The starting design is a nanobody that sits side-on against an AlpA family transcriptional regulator, using its framework as well as its CDR loops. Every structure here is a computer model, and every effect on binding is predicted from the modelled interface, not measured.

Target: MPNSSQDGDTLINKQTVSFKVGFGKTKLAEMVKNNQFPQPIRFSQNCIRWRLSEVNQWIEEQAATRNIQGGNE

Starting nanobody: QVQLQESGGGLVQAGGSLRLSCAASGSTSSIILMGWYRQAPGKEREFVAAISRGLSARYADSVKGRFTISRDNAKNTVYLQMNSLKPEDTAVYYCAVDTRLRLESLYWGQGTQVTVSS

Modelled complex:
């Protein structure tokens, strides 16, 4: 049920998200529920996807906390 | 294309150990992350561990402290050392890789059965 691309952004499945961020499905679901992770796009009951750009931005935001402690502008 | 060949599964008593291996071939320069998923009967495939080219490892909470992932970049091979095995670790274990060639989904191995008897 996945779409490969829409409007120049890639839609990635839950397994790919988990692999990229290193969280199991339970932790991923918890973070989505608590607004600590980008919300998925729901195409049907059992077909959810994320925009790759939003996942990458979340990852970059986590890395930026490291930069705040020792970084320059 | 990337092809994955897994090995090392088997039957083991609770408290025992197994080491899984997965060798990648094909367009291996495109590989970013290598790792493992597992699937018990009637359950969804779940994340176990992943390791970057720079050897930074991440683990699902259920296996942290018991499993160790490692990677040989020269051989394009990922390993999973599984210690202190429990019956709930029983599953088919799948090698997975993330590549620059296919961003939307992972490449998968054929799976290797791990069975932990109590």
């Amino acid at each position: 049920m996945p779409n490969s691309s829409q409007d120049g952004d890639t839609l990635i499945n839950k397994q790919t998200v988990s692999f990229k961020v290193g969280f199991g499905k339970t932790k991923l679901a918890e973070m989505v529920k608590n607004n600590q992770f980008p919300q998925p796009i729901r195409f049907s009951q059992n077909c959810i996807r994320w925009r790759l750009s939003e996942v990458n931005q979340w990852i970059e935001e986590q890395a930026a906390t490291r930069n705040i402690q020792g970084g320059n502008e | 294309q990337v092809q994955l060949q897994e090995s090392g599964g088997g039957l083991v008593q609770a408290g025992g150990s197994l080491r899984l291996s997965c060798a990648a071939s094909g367009s291996t320069s495109s590989i970013i992350l290598m790792g493992w998923y597992r699937q018990a009967p009637g359950k969804e495939r779940e994340f176990v561990a992943a390791i970057s080219r720079g050897l930074s490892a991440r683990y699902a909470d259920s296996v942290k402290g018991r499993f160790t992932i490692s990677r040989d970049n020269a051989k394009n091979t990922v390993y999973l050392q599984m210690n202190s095995l429990k019956p709930e670790d029983t599953a088919v274990y799948y090698c997975a890789v993330d590549t620059r060639l296919r961003l939307e989904s992972l490449y998968w191995g054929q799976g290797t059965q791990v069975t932990v008897s109590s």

Numbering runs sequentially along each chain, without an antibody scheme, and residues are the nanobody's unless marked as the target's. Target Phe19, on a helix, is surrounded by Leu33, Tyr37, Phe47, Ala50, Ala96, Asp98 and Leu106. Asp98 forms a salt bridge with target Lys20, and Phe47 lies along the target's Gly22–Gly24 loop. Each mutant is built on and compared with the best design so far, the incumbent.

The first mutant is p.Arg58Asp + p.Leu103Met. Arg58 in CDR2 rests on target Gly22, and Leu103 in CDR3 on target Leu52. The pair ranks lower and is dropped. No reliable pose emerges, so the charge reversal and the more flexible methionine are both suspects.

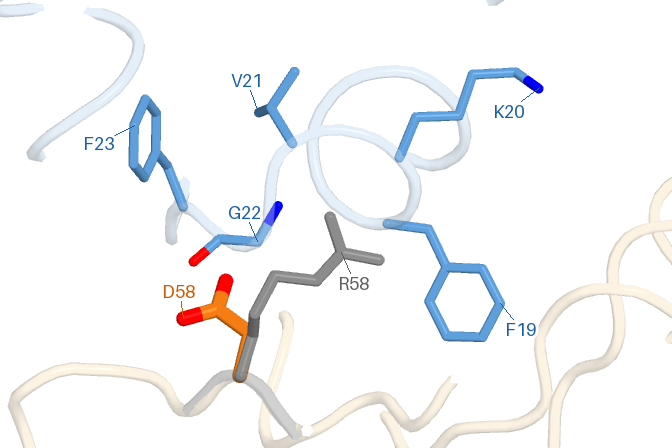
Overlaid on the incumbent's pose, p.Arg58Asp is shown near target Val21, Gly22 and Phe23, with the old side chain gray, the new one orange and target residues blue. These views use one predicted model apiece and draw its polar contacts as dashes; a bond that most other predictions lack is treated as absent in the text.

In p.Gly35Thr + p.Leu106Met, the CDR1 glycine grazes target Phe19, while the CDR3 leucine packs against target Thr16 and Phe19. These replacements are expected to hurt and are set aside. The docking becomes uncertain, perhaps because threonine crowds the ring or methionine fits it less snugly.

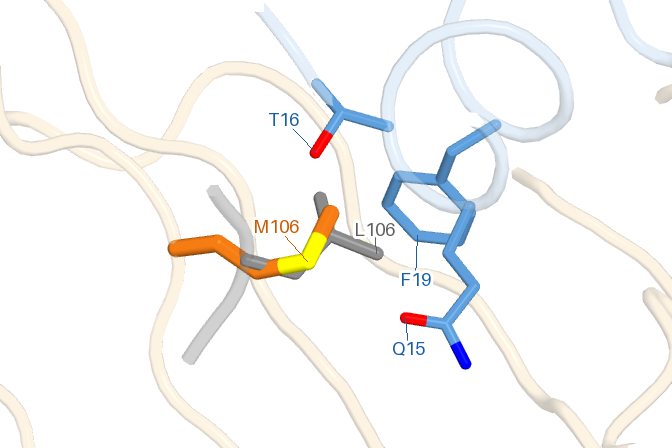
The overlay places p.Leu106Met by target Gln15, Thr16 and Phe19.

Next comes p.Ala50Val + p.Asp98Asn. Ala50 in CDR2 and Asp98 in CDR3 both touch target Phe19, and Asp98 pairs with target Lys20. This mutant is predicted to boost binding and becomes the incumbent. Both new residues still meet the ring, though the salt bridge goes, as does Tyr37's hydrogen bond to the target Phe19 backbone. Arg58 now contacts target Val21 and hydrogen-bonds to its backbone. Valine's extra nonpolar bulk may outweigh the losses, but neither replacement is tested alone.

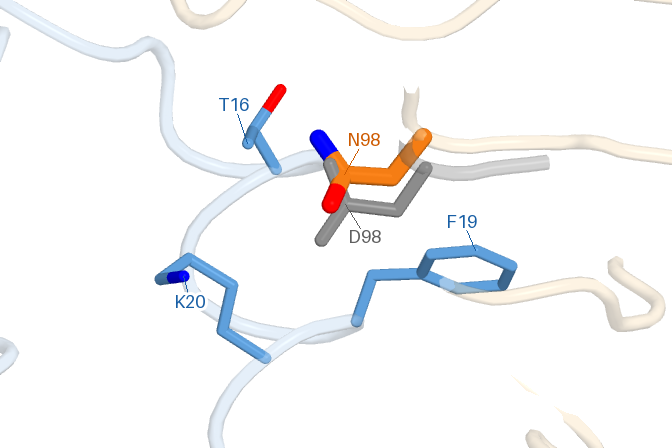
Target Thr16, Phe19 and Lys20 accompany p.Asp98Asn.

With p.Tyr59Arg + p.Ala96Asp, the affected residues are a CDR2 tyrosine that brushes target Gly22 and a CDR3 alanine against target Phe19. The result is computed to be strongly unfavorable, and the incumbent stays. No dependable pose remains. Burying a carboxylate against an aromatic ring is a plausible cause.

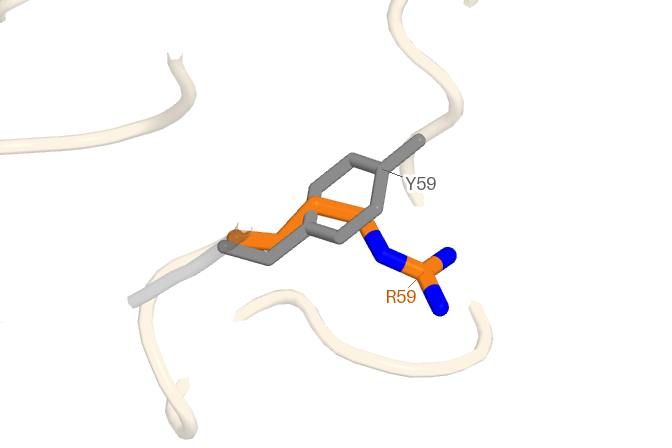
The overlay of p.Tyr59Arg has no target residue close enough to draw.

The mutant p.Leu33Arg + p.Leu103Pro + p.Glu104Ala alters CDR1 and CDR3. Leu33 touches target Phe19 and Lys20, Leu103 touches target Leu52, and Glu104 makes a backbone-to-backbone hydrogen bond with target Asn13. It ranks far lower and is discarded. Its placement is unresolved, but arginine would bring positive charge near target Lys20 with no acid at position 98 to offset it.

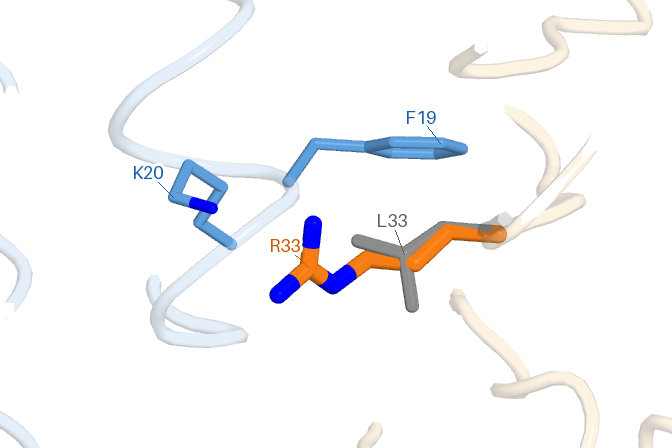
Here p.Leu33Arg is overlaid beside target Phe19 and Lys20.

In p.Asn98Lys + p.Leu103Phe, the outgoing residues lie against target Phe19 and Leu52, respectively. The pair is predicted to diminish binding sharply and is not kept. The model finds no convincing arrangement. Lysine may repel target Lys20, or phenylalanine may be too bulky.

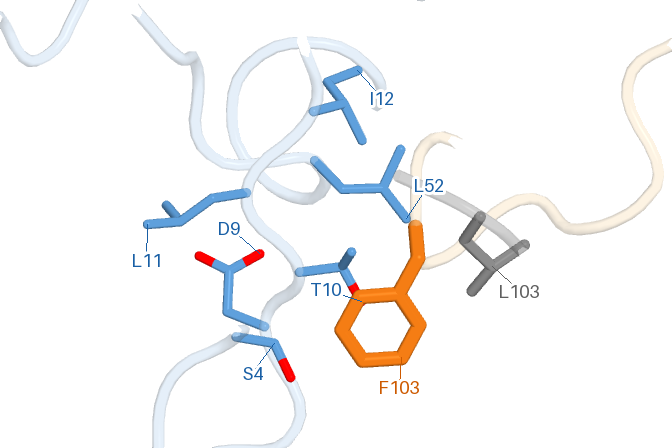
The overlay shows p.Leu103Phe near target Thr10, Ile12 and Leu52.

Now consider p.Arg58Thr + p.Tyr59Trp + p.Asn98Ile. Arg58 hydrogen-bonds to the target Val21 backbone and covers target Val21 and Gly22, Tyr59 skims that glycine, and Asn98 meets target Phe19. Together the replacements are expected to hurt badly, so the incumbent holds. Without a trustworthy pose the cause is unclear, though isoleucine would remove a polar group near target Lys20.

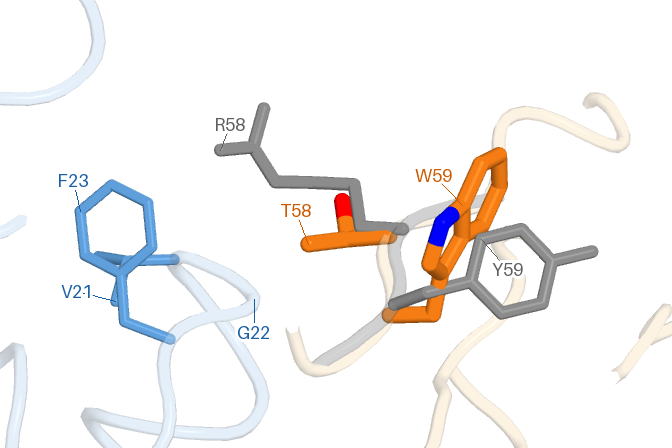
Target Val21, Gly22 and Phe23 appear with overlaid p.Arg58Thr + p.Tyr59Trp.

The mutant p.Leu103Ile + p.Leu106Phe exchanges one leucine on target Leu52 and another on target Gln15, Thr16 and Phe19. It ranks lower and is left behind, with its docking in doubt. Both positions stay hydrophobic, which suggests that shape matters too.

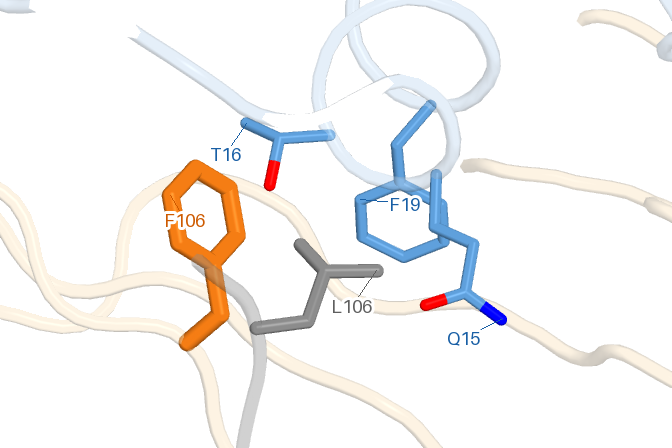
In overlay, p.Leu106Phe faces target Gln15, Thr16 and Phe19.

For p.Leu33Arg + p.Asn98Asp, both old residues touch target Phe19, and Leu33 also reaches target Lys20. The combination is computed to be favorable and takes over as incumbent. Arg33 keeps leucine's contacts, while Asp98 restores the salt bridge to target Lys20, probably offsetting the like charge that arginine brings close. Tyr37 regains its hydrogen bond, Phe47 shifts from target Phe19 to Ser18, and Glu104 trades its bond with target Asn13 for contact with Thr10. Arg58 stops packing against target Val21. Restoring Asp98 could account for the gain without any help from Arg33.

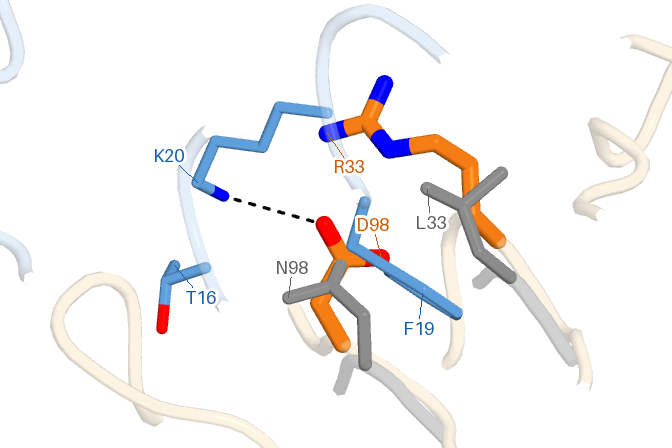
This view shows p.Leu33Arg + p.Asn98Asp with target Thr16, Phe19 and Lys20.

In p.Gly35Leu + p.Arg58Leu + p.Val97Ile, Gly35 and Val97 only graze target Phe19. Arg58 bonds to the target Val21 backbone and leans on target Gly22 and Ile68. The mutant ranks much lower and is dropped. No pose is well supported, and leucine at position 35 may overfill the space around the ring.

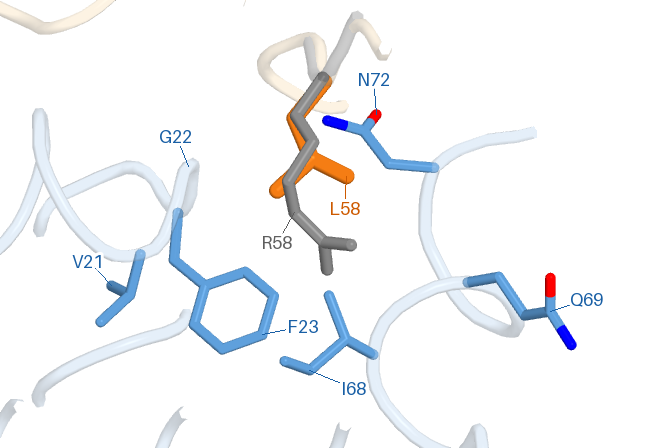
Overlaid p.Arg58Leu appears near target Val21, Gly22 and Ile68.

The pair p.Arg33Gln + p.Leu106His replaces an arginine on target Phe19 and Lys20 and a leucine on target Thr16 and Phe19. Binding is predicted to diminish greatly, leaving the incumbent in place. The pose is unsettled. Any relief from charge repulsion may be outweighed by putting polar histidine on a nonpolar patch.

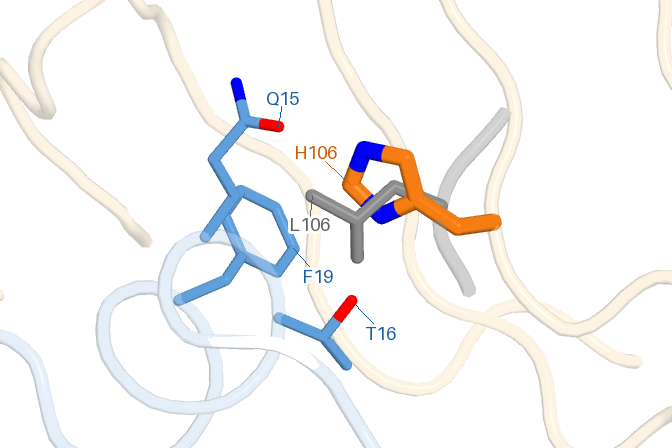
Target Gln15, Thr16 and Phe19 are drawn with overlaid p.Leu106His.

With p.Ala57Lys + p.Ser105Ile, the CDR2 alanine has no lasting contact, and the CDR3 serine just reaches target Thr16. This mutant is computed to be unfavorable and is not retained. Neither new side chain steadily touches the target, so the contacts offer little explanation.

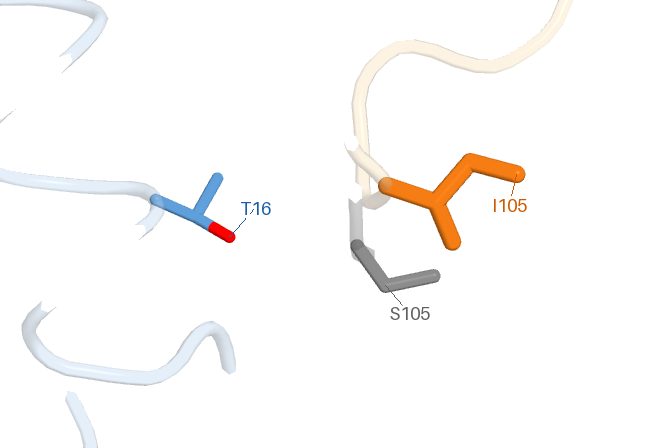
The close-up shows p.Ser105Ile and target Thr16.

In p.Arg58Leu + p.Tyr59Phe, arginine starts out touching target Val21, Gly22 and Ile68, and tyrosine lightly touches Gly22. The pair is expected to hurt considerably and is discarded. Phe59 sits much as tyrosine does, but Leu58 keeps only target Gly22. Losing arginine's hydrogen bond while retaining a bulky nonpolar group may be the cost, although the tyrosine hydroxyl could matter too.

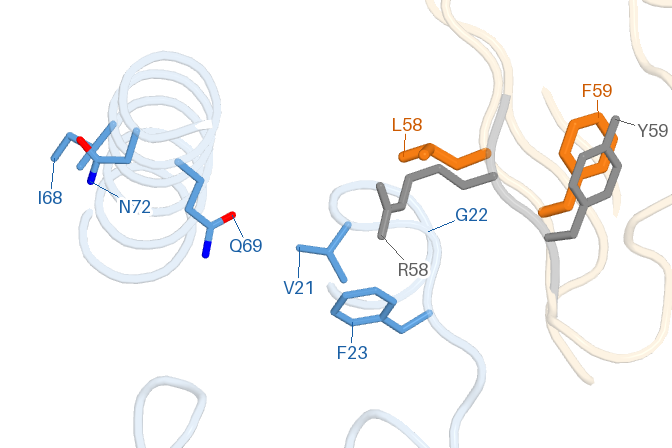
Target Val21, Gly22 and Ile68 are shown with p.Arg58Leu + p.Tyr59Phe.

The mutant p.Glu104Pro + p.Leu106Arg changes a glutamate on target Thr10 and the leucine on target Thr16 and Phe19. It ranks far below the incumbent, which stays. No credible pose results. Arginine may be a poor cover for the ring, and proline could distort CDR3.

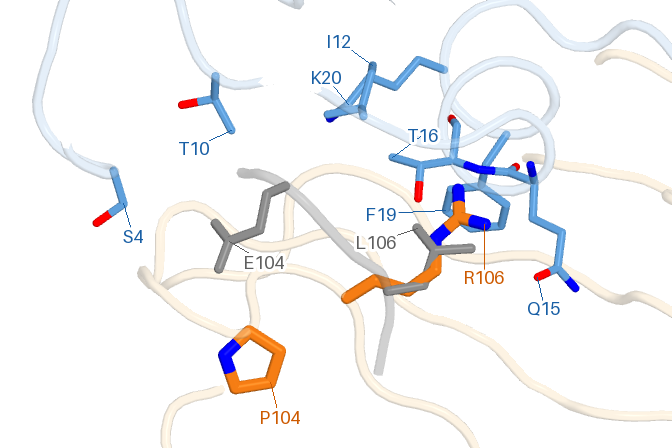
The overlay shows p.Glu104Pro + p.Leu106Arg near target Thr10, Thr16 and Phe19.

Next is p.Arg58Ser + p.Leu101Ser + p.Leu103Pro. Arg58 engages target Val21, Gly22 and Ile68, Leu101 in CDR3 has no regular partner, and Leu103 rests on target Leu52. The set is expected to help and becomes the incumbent. Ser58 touches only target Gly22, so arginine's hydrogen bond appears dispensable, and Ser101 remains free. Pro103 keeps target Leu52 and adds a backbone hydrogen bond to target Lys20. Proline may hold the loop in a useful shape, but its earlier appearance in a lower-ranking mutant suggests that its companions matter.

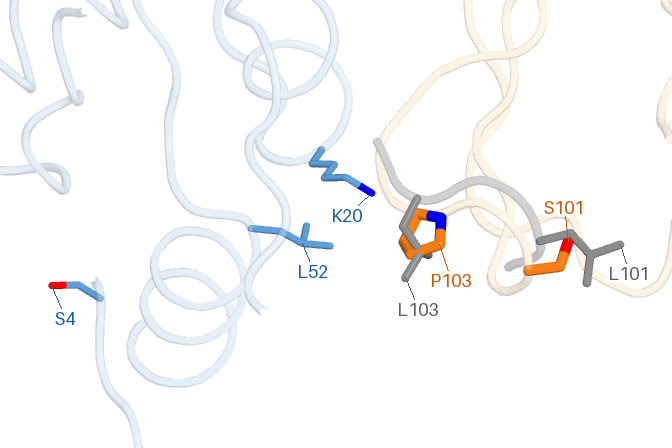
Here p.Leu101Ser + p.Leu103Pro appears with target Ser4, Lys20 and Leu52.

In p.Gly35Ser + p.Ser58Leu, glycine lies at the edge of target Phe19 and serine against target Gly22. The pair is predicted to diminish binding steeply and is dropped, with no secure pose. Both a side chain at 35 and leucine at 58 have featured in earlier setbacks, so either could be responsible.

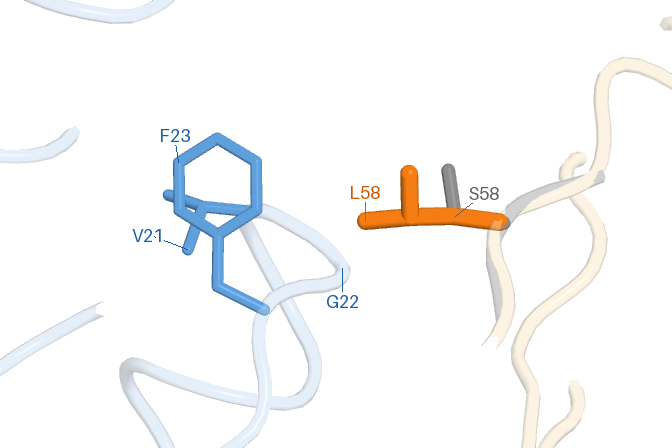
The overlay sets p.Ser58Leu beside target Val21, Gly22 and Phe23.

The best design overall carries p.Leu33Arg + p.Ala50Val + p.Arg58Ser + p.Leu101Ser + p.Leu103Pro, with position 98 back to aspartate. It ranks far higher than the start, and its predicted interface is moderately confident.

Final nanobody: QVQLQESGGGLVQAGGSLRLSCAASGSTSSIIRMGWYRQAPGKEREFVAVISRGLSASYADSVKGRFTISRDNAKNTVYLQMNSLKPEDTAVYYCAVDTRSRPESLYWGQGTQVTVSS

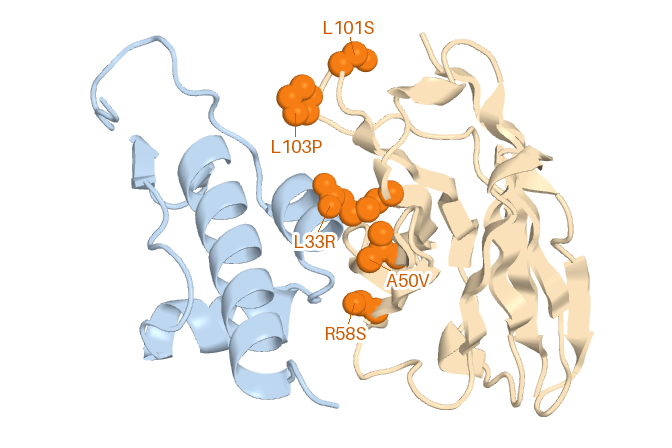
The final complex shows the target in pale blue, the nanobody in pale orange and side chains differing from the start as orange spheres.

The predictions favor a close-fitting, largely nonpolar pocket for target Phe19, with Val50, a small Ala96, leucine at 106 and glycine at 35. The unchanged framework supports it: Tyr37 hydrogen-bonds to the backbone of target Gln15 and Phe19, Trp108 rests on target Gln15, and Phe47 covers the Gly22–Gly24 loop. Target Lys20 appears best served by acidic Asp98, particularly when Arg33 is present, and by the backbone of Pro103, which also meets target Leu52. Near target Gly22, small polar serine or the original arginine suits position 58.

The models discourage adding a side chain at 35, replacing Leu106, putting charge at 96, lysine or isoleucine at 98, or leucine at 58. Because every mutant combines replacements, these preferences remain inferences about individual positions.